Client: I have a nanobody designed against bacterial NADH-quinone oxidoreductase subunit E. How does it sit?

The target: MAEVAFNDKARKEAEALFARYPRKVNALLPVLHLAQRENGGWLPPGWDAYVAELCETTLNHVRGVITFYNMYRDTAPGKHHIMVCTCLPCGLCGGAEVLEHLEHRLGIHPGNTTPDGLFSLEEVQCLAACDKAPLMVVNDGVPEQVTLDQIDTWIDQTRAKGA

The starting design: QVQLVESGGGLVQAGGSLRLSCAASGISSINILEAWYRQDPGKQRALVARIDYKGITGYDDSVKGRFTISRDNAKNTVHLQMNSLKPEDTAVYYCNAFDFDEFRNYWGQGTQVTVSS

Co-folded model of the target and the binder:
């Protein structure tokens, strides 16, 4: 069962964040980023209340921040979280085509997870390698220039493994 | 750490044959898609042939029936047998390995193939 609490290392990072600000509530966004990182890229049930307690603010305030800023996820990403760069240079050099191909192939739009939980898709800006577009990142990996054949082969193979 | 080293390129007359080899080192993953790409001046690299870890192959239409990709797992090498070569096959050929476990692309330095008429 996943516990709603930072582990010791994350707790120390949170305390360092609180030390940078006059009030704990001022660290709300950095603490939410930490909580999301520690939970595999999303904020599971109960983490809104936990962060509210740590930052000495209300649950409604934290929920409002989570829903207002699109960088926070309150739904689990897929096992393979795909990010495609569509910044202007990347989009002009094939990033838009890669994103459109993935939408068709996976049957989802950016921001969503496939029904089997295997893939989630996200459109991102600037992966710092735009000269090598089209760029795709899976989970916490590095941006890679990919071909549609490599993508299709990877998807088929990943589905065959079922995990 | 990962190194792909191509060999076997060179000059050959039209109708002749060449065998390209790619020796791989430093790849610890089994789940690898291996391929040969070609690059013409001023163009992006184009897929010529590929072979996955199960041995399933794919070819560009322009080389089907003339080129054969194969893998020697004991030697960690991939080969491209190029038969009935044409002047339009002239290009720099690159060995490629895509690691699906790490989601990483690896490339060799390329080998020149020149087919004279």
């Amino acid at each position: 069962m996943a516990e709603v609490a930072f582990n010791d290392k994350a707790r120390k990072e949170a305390e360092a964040l609180f030390a940078r600000y006059p009030r704990k509530v001022n660290a709300l966004l950095p603490v939410l980023h930490l909580a999301q990182r520690e939970n595999g890229g999303w904020l599971p049930p109960g983490w809104d209340a936990y962060v509210a307690e740590l930052c000495e603010t209300t649950l409604n305030h934290v929920r409002g921040v989570i829903t207002f800023y699109n960088m926070y996820r309150d739904t689990a990403p897929g096992k393979h979280h795909i990010m495609v760069c569509t910044c202007l240079p990347c989009g002009l050099c094939g990033g838009a085509e890669v994103l459109e191909h993935l939408e068709h192939r996976l049957g989802i739009h950016p921001g969503n997870t496939t029904p089997d939980g295997l893939f989630s898709l996200e459109e991102v800006q600037c992966l710092a390698a735009c000269d090598k577009a089209p760029l795709m990142v899976v989970n916490d990996g590095v941006p890679e220039q990919v071909t549609l054949d490599q993508i299709d082969t990877w998807i088929d193979q990943t589905r065959a493994k079922g995990a | 750490q990962v190194q792909l080293v191509e060999s076997g390129g060179g000059l050959v007359q039209a109708g002749g044959s060449l065998r390209l080899s790619c020796a791989a080192s430093g790849i610890s993953s089994i789940n690898i898609l291996e391929a040969w790409y070609r690059q013409d001046p001023g163009k992006q690299r184009a897929l010529v042939a590929r072979i996955d870890y199960k041995g399933i192959t794919g070819y560009d239409d322009s080389v089907k029936g003339r080129f054969t990709i194969s893998r020697d797992n004991a030697k960690n090498t991939v080969h491209l047998q190029m038969n009935s070569l044409k002047p339009e096959d002239t290009a720099v050929y690159y060995c490629n390995a895509f690691d699906f476990d790490e989601f990483r692309n690896y490339w060799g330095q390329g080998t020149q193939v020149t087919v004279s008429s």

Consultant: Every structure and outcome here is computed, with no experimental confirmation. Numbering runs sequentially along each chain. In CDR3, F103 lies against the target's M136, V138, E144, V146 and W154, while F98 and F100 rest on the helix carrying Q150, T153, W154 and Q157. The binder's N105 hydrogen-bonds to target E144, Q145 and Q150, and its R50 and R104 form salt bridges with D149 and E144 respectively.

Client: How is binding affected by K to E at position 54 with G to K at position 58?

Consultant: Predicted favourability goes up, so this mutant becomes the template, the design we build on. Both changes are in CDR2. Position 54 has no lasting contact either way, but K58 adds a salt bridge to target D149. Binder R50 gains a hydrogen bond to T153, while N31 loses one to Q157. Neither change can take sole credit.

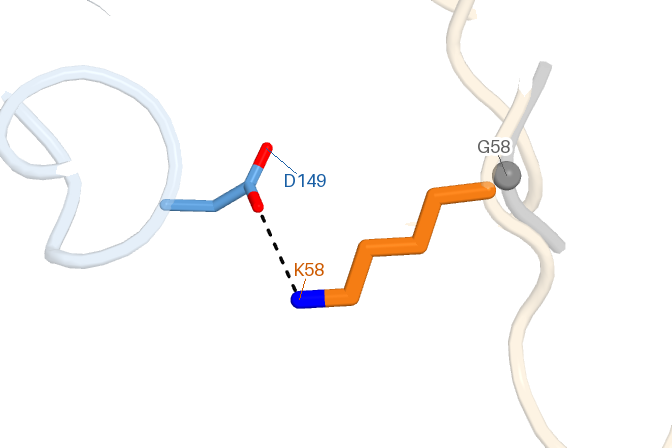
G to K at position 58 beside target D149, with the old side chain gray, the new one orange and target residues blue. Only one of the repeated predictions is pictured each time, with dashes for its possible hydrogen bonds; the text goes by what most predictions agree on, which may be fewer bonds.

Client: Is I to D at position 30 with K to G at position 58 better or worse?

Consultant: Neither; predicted binding is about the same. Position 30, in CDR1, stays clear of the target. Glycine gives up the bridge to target D149, though R50 now packs against that residue, so the bridge may be dispensable. The template keeps K58.

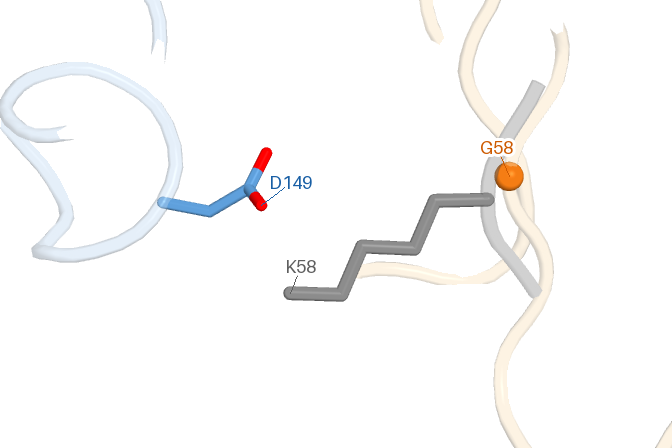
K to G at position 58, with target D149.

Client: Would N to E at position 105 hurt?

Consultant: Yes, it's predicted to hurt badly, leaving no reliable placement for the binder. N105 bonds through its backbone to target E144, and also to Q145's backbone and to Q150. Glutamate is longer, lacks the amide's hydrogen-bond donor and brings negative charge near E144, any of which could disrupt that network.

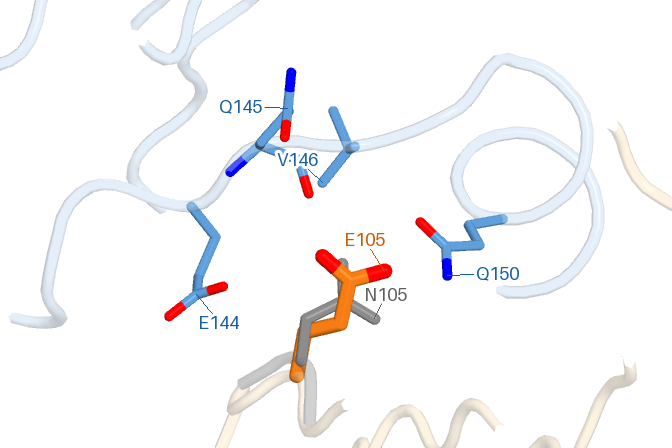
N to E at position 105, laid onto the earlier pose, with target E144, Q145 and Q150.

Client: Is F to Y at position 98 with N to Y at position 105 worth synthesizing?

Consultant: No, it is expected to bind far worse, with no trustworthy pose. F98 packs against target V146 and Q150, where a hydroxyl may fit poorly. A bulky ring in place of N105's amide could also explain the loss alone.

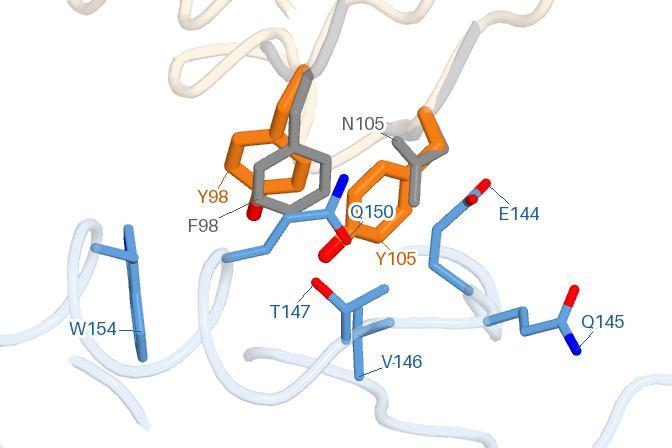
F to Y at position 98 and N to Y at position 105, laid onto the earlier pose, with target E144, Q145, V146 and Q150.

Client: Does N to S at position 31 weaken or strengthen the association?

Consultant: Neither, by prediction. In the template, N31 only grazes target Q157 and K161. Serine hydrogen-bonds to K161, and binder Y53 gains a bond to Q157, but such peripheral bonds may compete with water and add little.

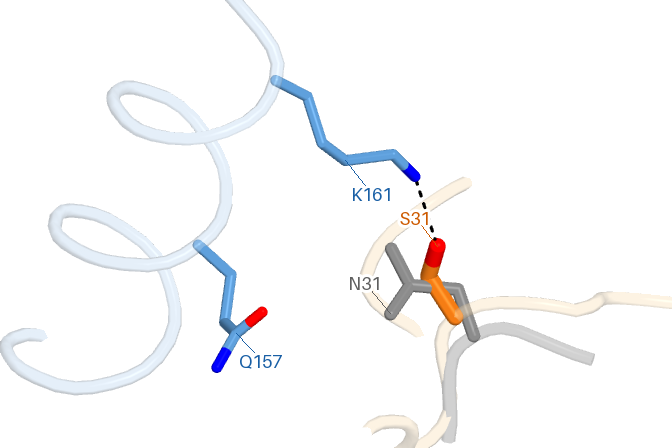
N to S at position 31, with target Q157 and K161.

Client: What happens to binding with N to Y at position 31 and F to R at position 103?

Consultant: Computed favourability falls sharply, and the docking becomes uncertain. N31 contributes little contact, whereas F103 covers a largely hydrophobic patch including target M136, V138, V146 and W154. Burying a charge there is the likelier cause, though the changes aren't separated.

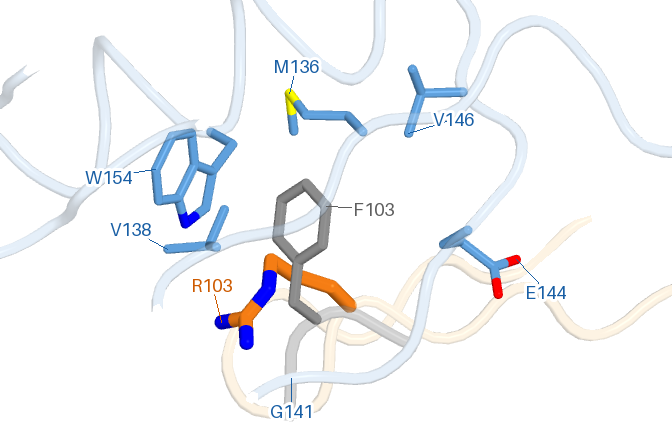
F to R at position 103, with target M136, V138, V146 and W154.

Client: Should I order Y to R at position 53 with K to S at position 58?

Consultant: No, predicted binding drops. These CDR2 changes remove Y53's packing on target Q157 and K58's bridge to D149. Binder L33 also loses contact with Q150, although D101 gains a bridge to K161. Since losing K58 is tolerated in another mutant, I suspect the arginine or the combination.

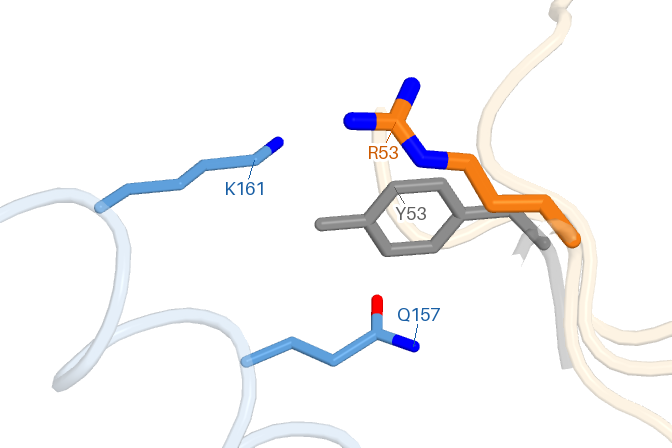
Y to R at position 53, with target Q157 and K161.

Client: Would Y to R at position 53 with N to D at position 105 hurt?

Consultant: Yes, the predicted loss is large, and no dependable pose emerges. Y53's contact with target Q157 may matter, but position 105 is the stronger suspect. Aspartate matches asparagine's size yet cannot donate a side-chain hydrogen bond to Q145's backbone.

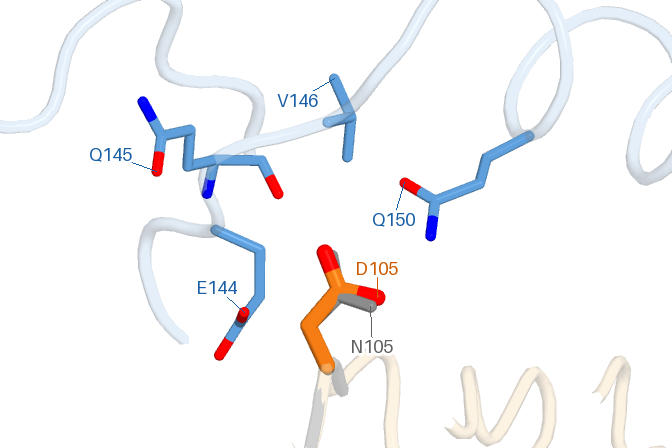
N to D at position 105, laid onto the earlier pose, with target E144, Q145 and Q150.

Client: Is Y to H at position 53 worth making for tighter binding?

Consultant: Probably not; modelled binding looks unchanged. The smaller ring only brushes target Q157, suggesting that tyrosine's packing there is worth little.

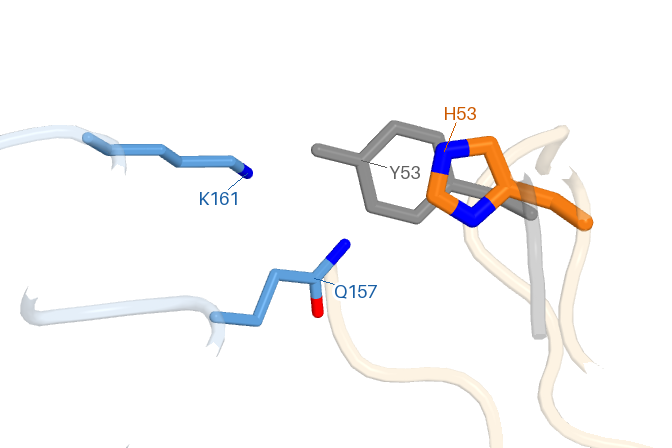
Y to H at position 53, with target Q157 and K161.

Client: Does F to Y at position 100 with F to P at position 103 weaken or strengthen binding?

Consultant: It weakens predicted binding greatly, with no convincing pose. F100 lies on target T153, W154 and Q157, and tyrosine at least keeps its ring. Proline removes the ring covering the hydrophobic patch and constrains the loop, which seems more damaging.

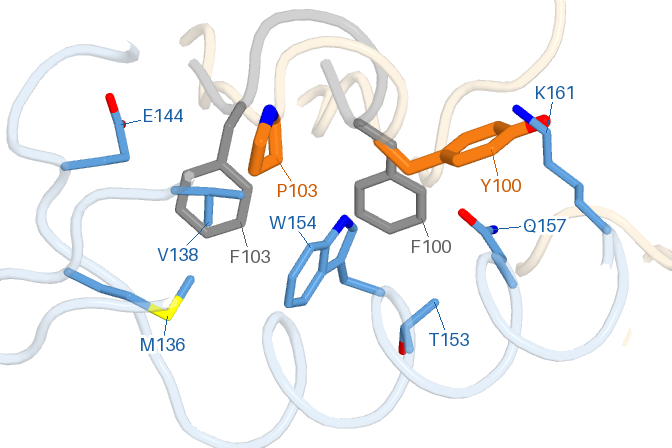
F to Y at position 100 and F to P at position 103, with target M136, V138, T153, W154 and Q157.

Client: How is binding affected by Y to L at position 53 with F to Y at position 100?

Consultant: It is essentially unaffected in the prediction. L53 lets go of target Q157, while Y100 keeps all of phenylalanine's partners. Binder D101 gains a bridge to K161, and R50 loses its bond to T153. Tolerance of Y100 points further to proline as the previous mutant's problem.

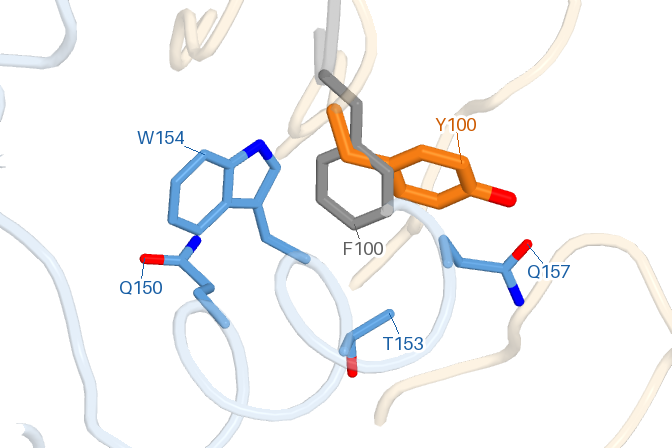
F to Y at position 100, with target T153, W154 and Q157.

Client: Does F to L at position 100 bind better or worse?

Consultant: Better; predicted binding improves, and this becomes the template. Leucine still packs on target T153, W154 and Q157. Binder N31 now bonds to Q157, D101 bridges to K161, and R50 trades its T153 bond for packing on D149. Perhaps the smaller side chain lets the loops settle against the helix.

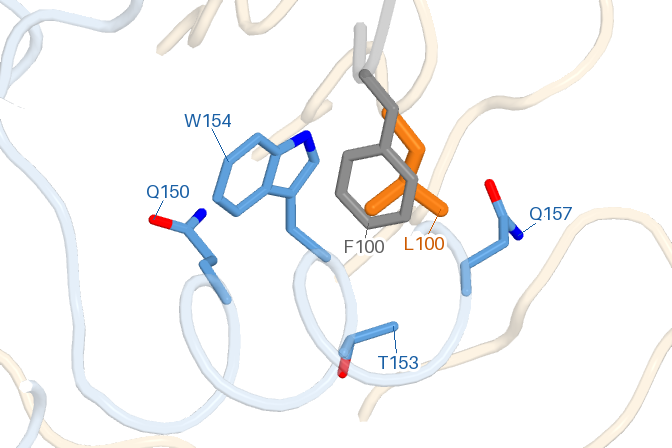
F to L at position 100, with target T153, W154 and Q157.

Client: Would N to R at position 31 hurt?

Consultant: No, the prediction shows no real effect. Where asparagine hydrogen-bonds to target Q157, arginine packs against it and bonds to its backbone. It also puts positive charge near the target's K161, which may cancel any benefit.

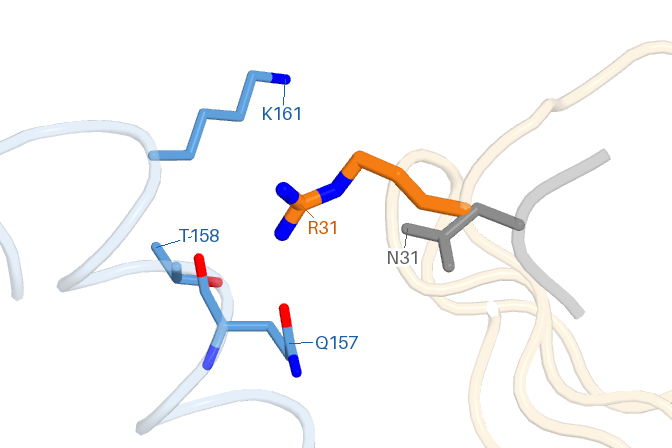
N to R at position 31, with target Q157, T158 and K161.

Client: Is N to T at position 96 with L to V at position 100 worth synthesizing?

Consultant: Yes, it is predicted to bind better, and it becomes the template. At the base of CDR3, T96 gives up asparagine's hydrogen bond to target Q150, while V100 keeps leucine's partners. Binder F98 now reaches W154, and framework W107 packs on Q145 and bonds to its backbone. Smaller side chains may allow a closer fit, but I can't apportion the gain.

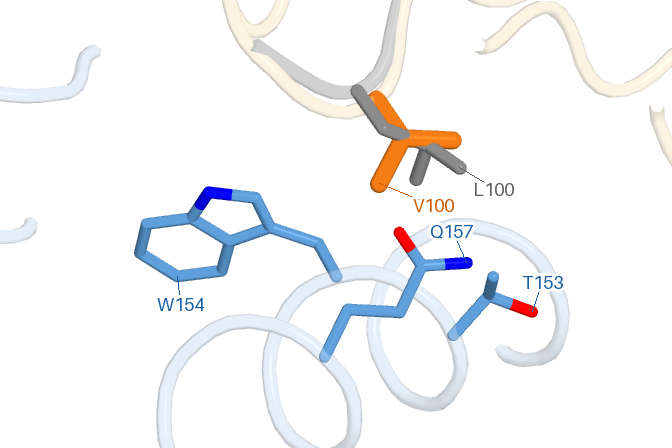
L to V at position 100, with target T153, W154 and Q157.

Client: Does K to Y at position 58 with N to Y at position 105 weaken or strengthen the association?

Consultant: It weakens it severely in the prediction, leaving the pose unresolved. The changes remove the lysine that bridges to target D149 and the amide that bonds to Q145 and Q150. Every mutant replacing N105 fares this way, so that is the probable cause.

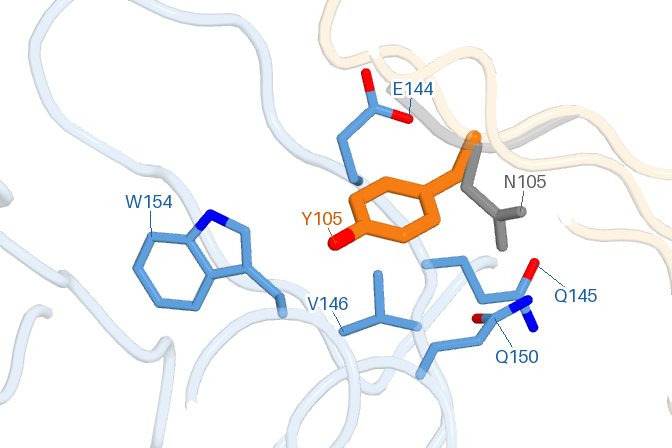
N to Y at position 105, laid onto the earlier pose, with target E144, Q145 and Q150.

Client: How is binding affected by F to L at position 98?

Consultant: Predicted favourability goes down. Leucine keeps contact with target Q150 but loses W154, and binder V100 slips off T153. New packing of N105 on E144 doesn't compensate. The ring's reach appears useful here.

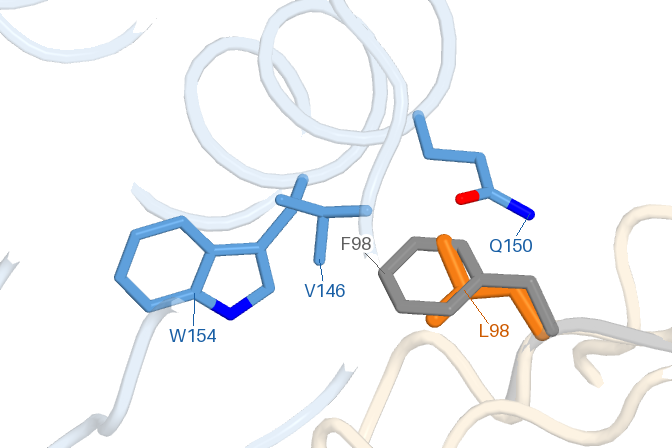
F to L at position 98, with target V146, Q150 and W154.

Client: Which design comes out best?

Consultant: The template carrying E54, K58, T96 and V100. Its predicted binding is far better than the starting design's, with moderate confidence in the interface.

Its sequence: QVQLVESGGGLVQAGGSLRLSCAASGISSINILEAWYRQDPGKQRALVARIDYEGITKYDDSVKGRFTISRDNAKNTVHLQMNSLKPEDTAVYYCTAFDVDEFRNYWGQGTQVTVSS

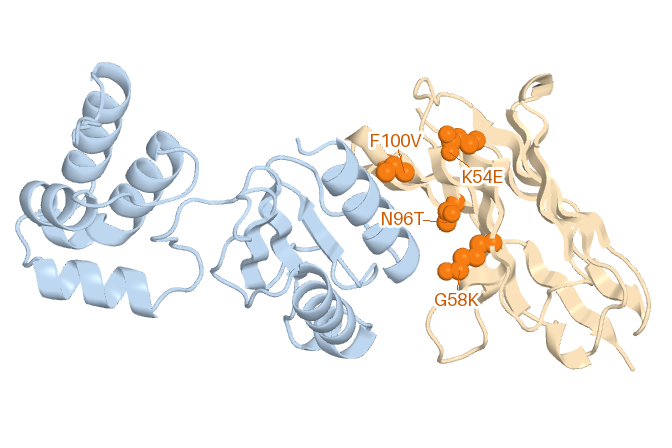
The final complex, target pale blue and binder pale orange, with side chains that differ from the start as orange spheres.

Client: So what does this target want?

Consultant: The predictions favor an interface carried by CDR3. Keep phenylalanine at 103 over the target's M136, V138, V146 and W154, and asparagine at 105 bonding to E144, Q145 and Q150. Keep the ring at 98 against Q150 and W154, but use a smaller aliphatic residue at 100 against T153, W154 and Q157, with valine alongside T96 faring best.

The binder's R50, R104 and D101 complement target D149, E144 and K161, though none is tested directly. K58 also suits D149 but seems optional, and position 31 accepts serine or arginine. Avoid acidic or bulky residues at 105 and leucine at 98. Arginine or proline at 103 and arginine at 53 also look unfavourable, although that evidence comes only from paired changes.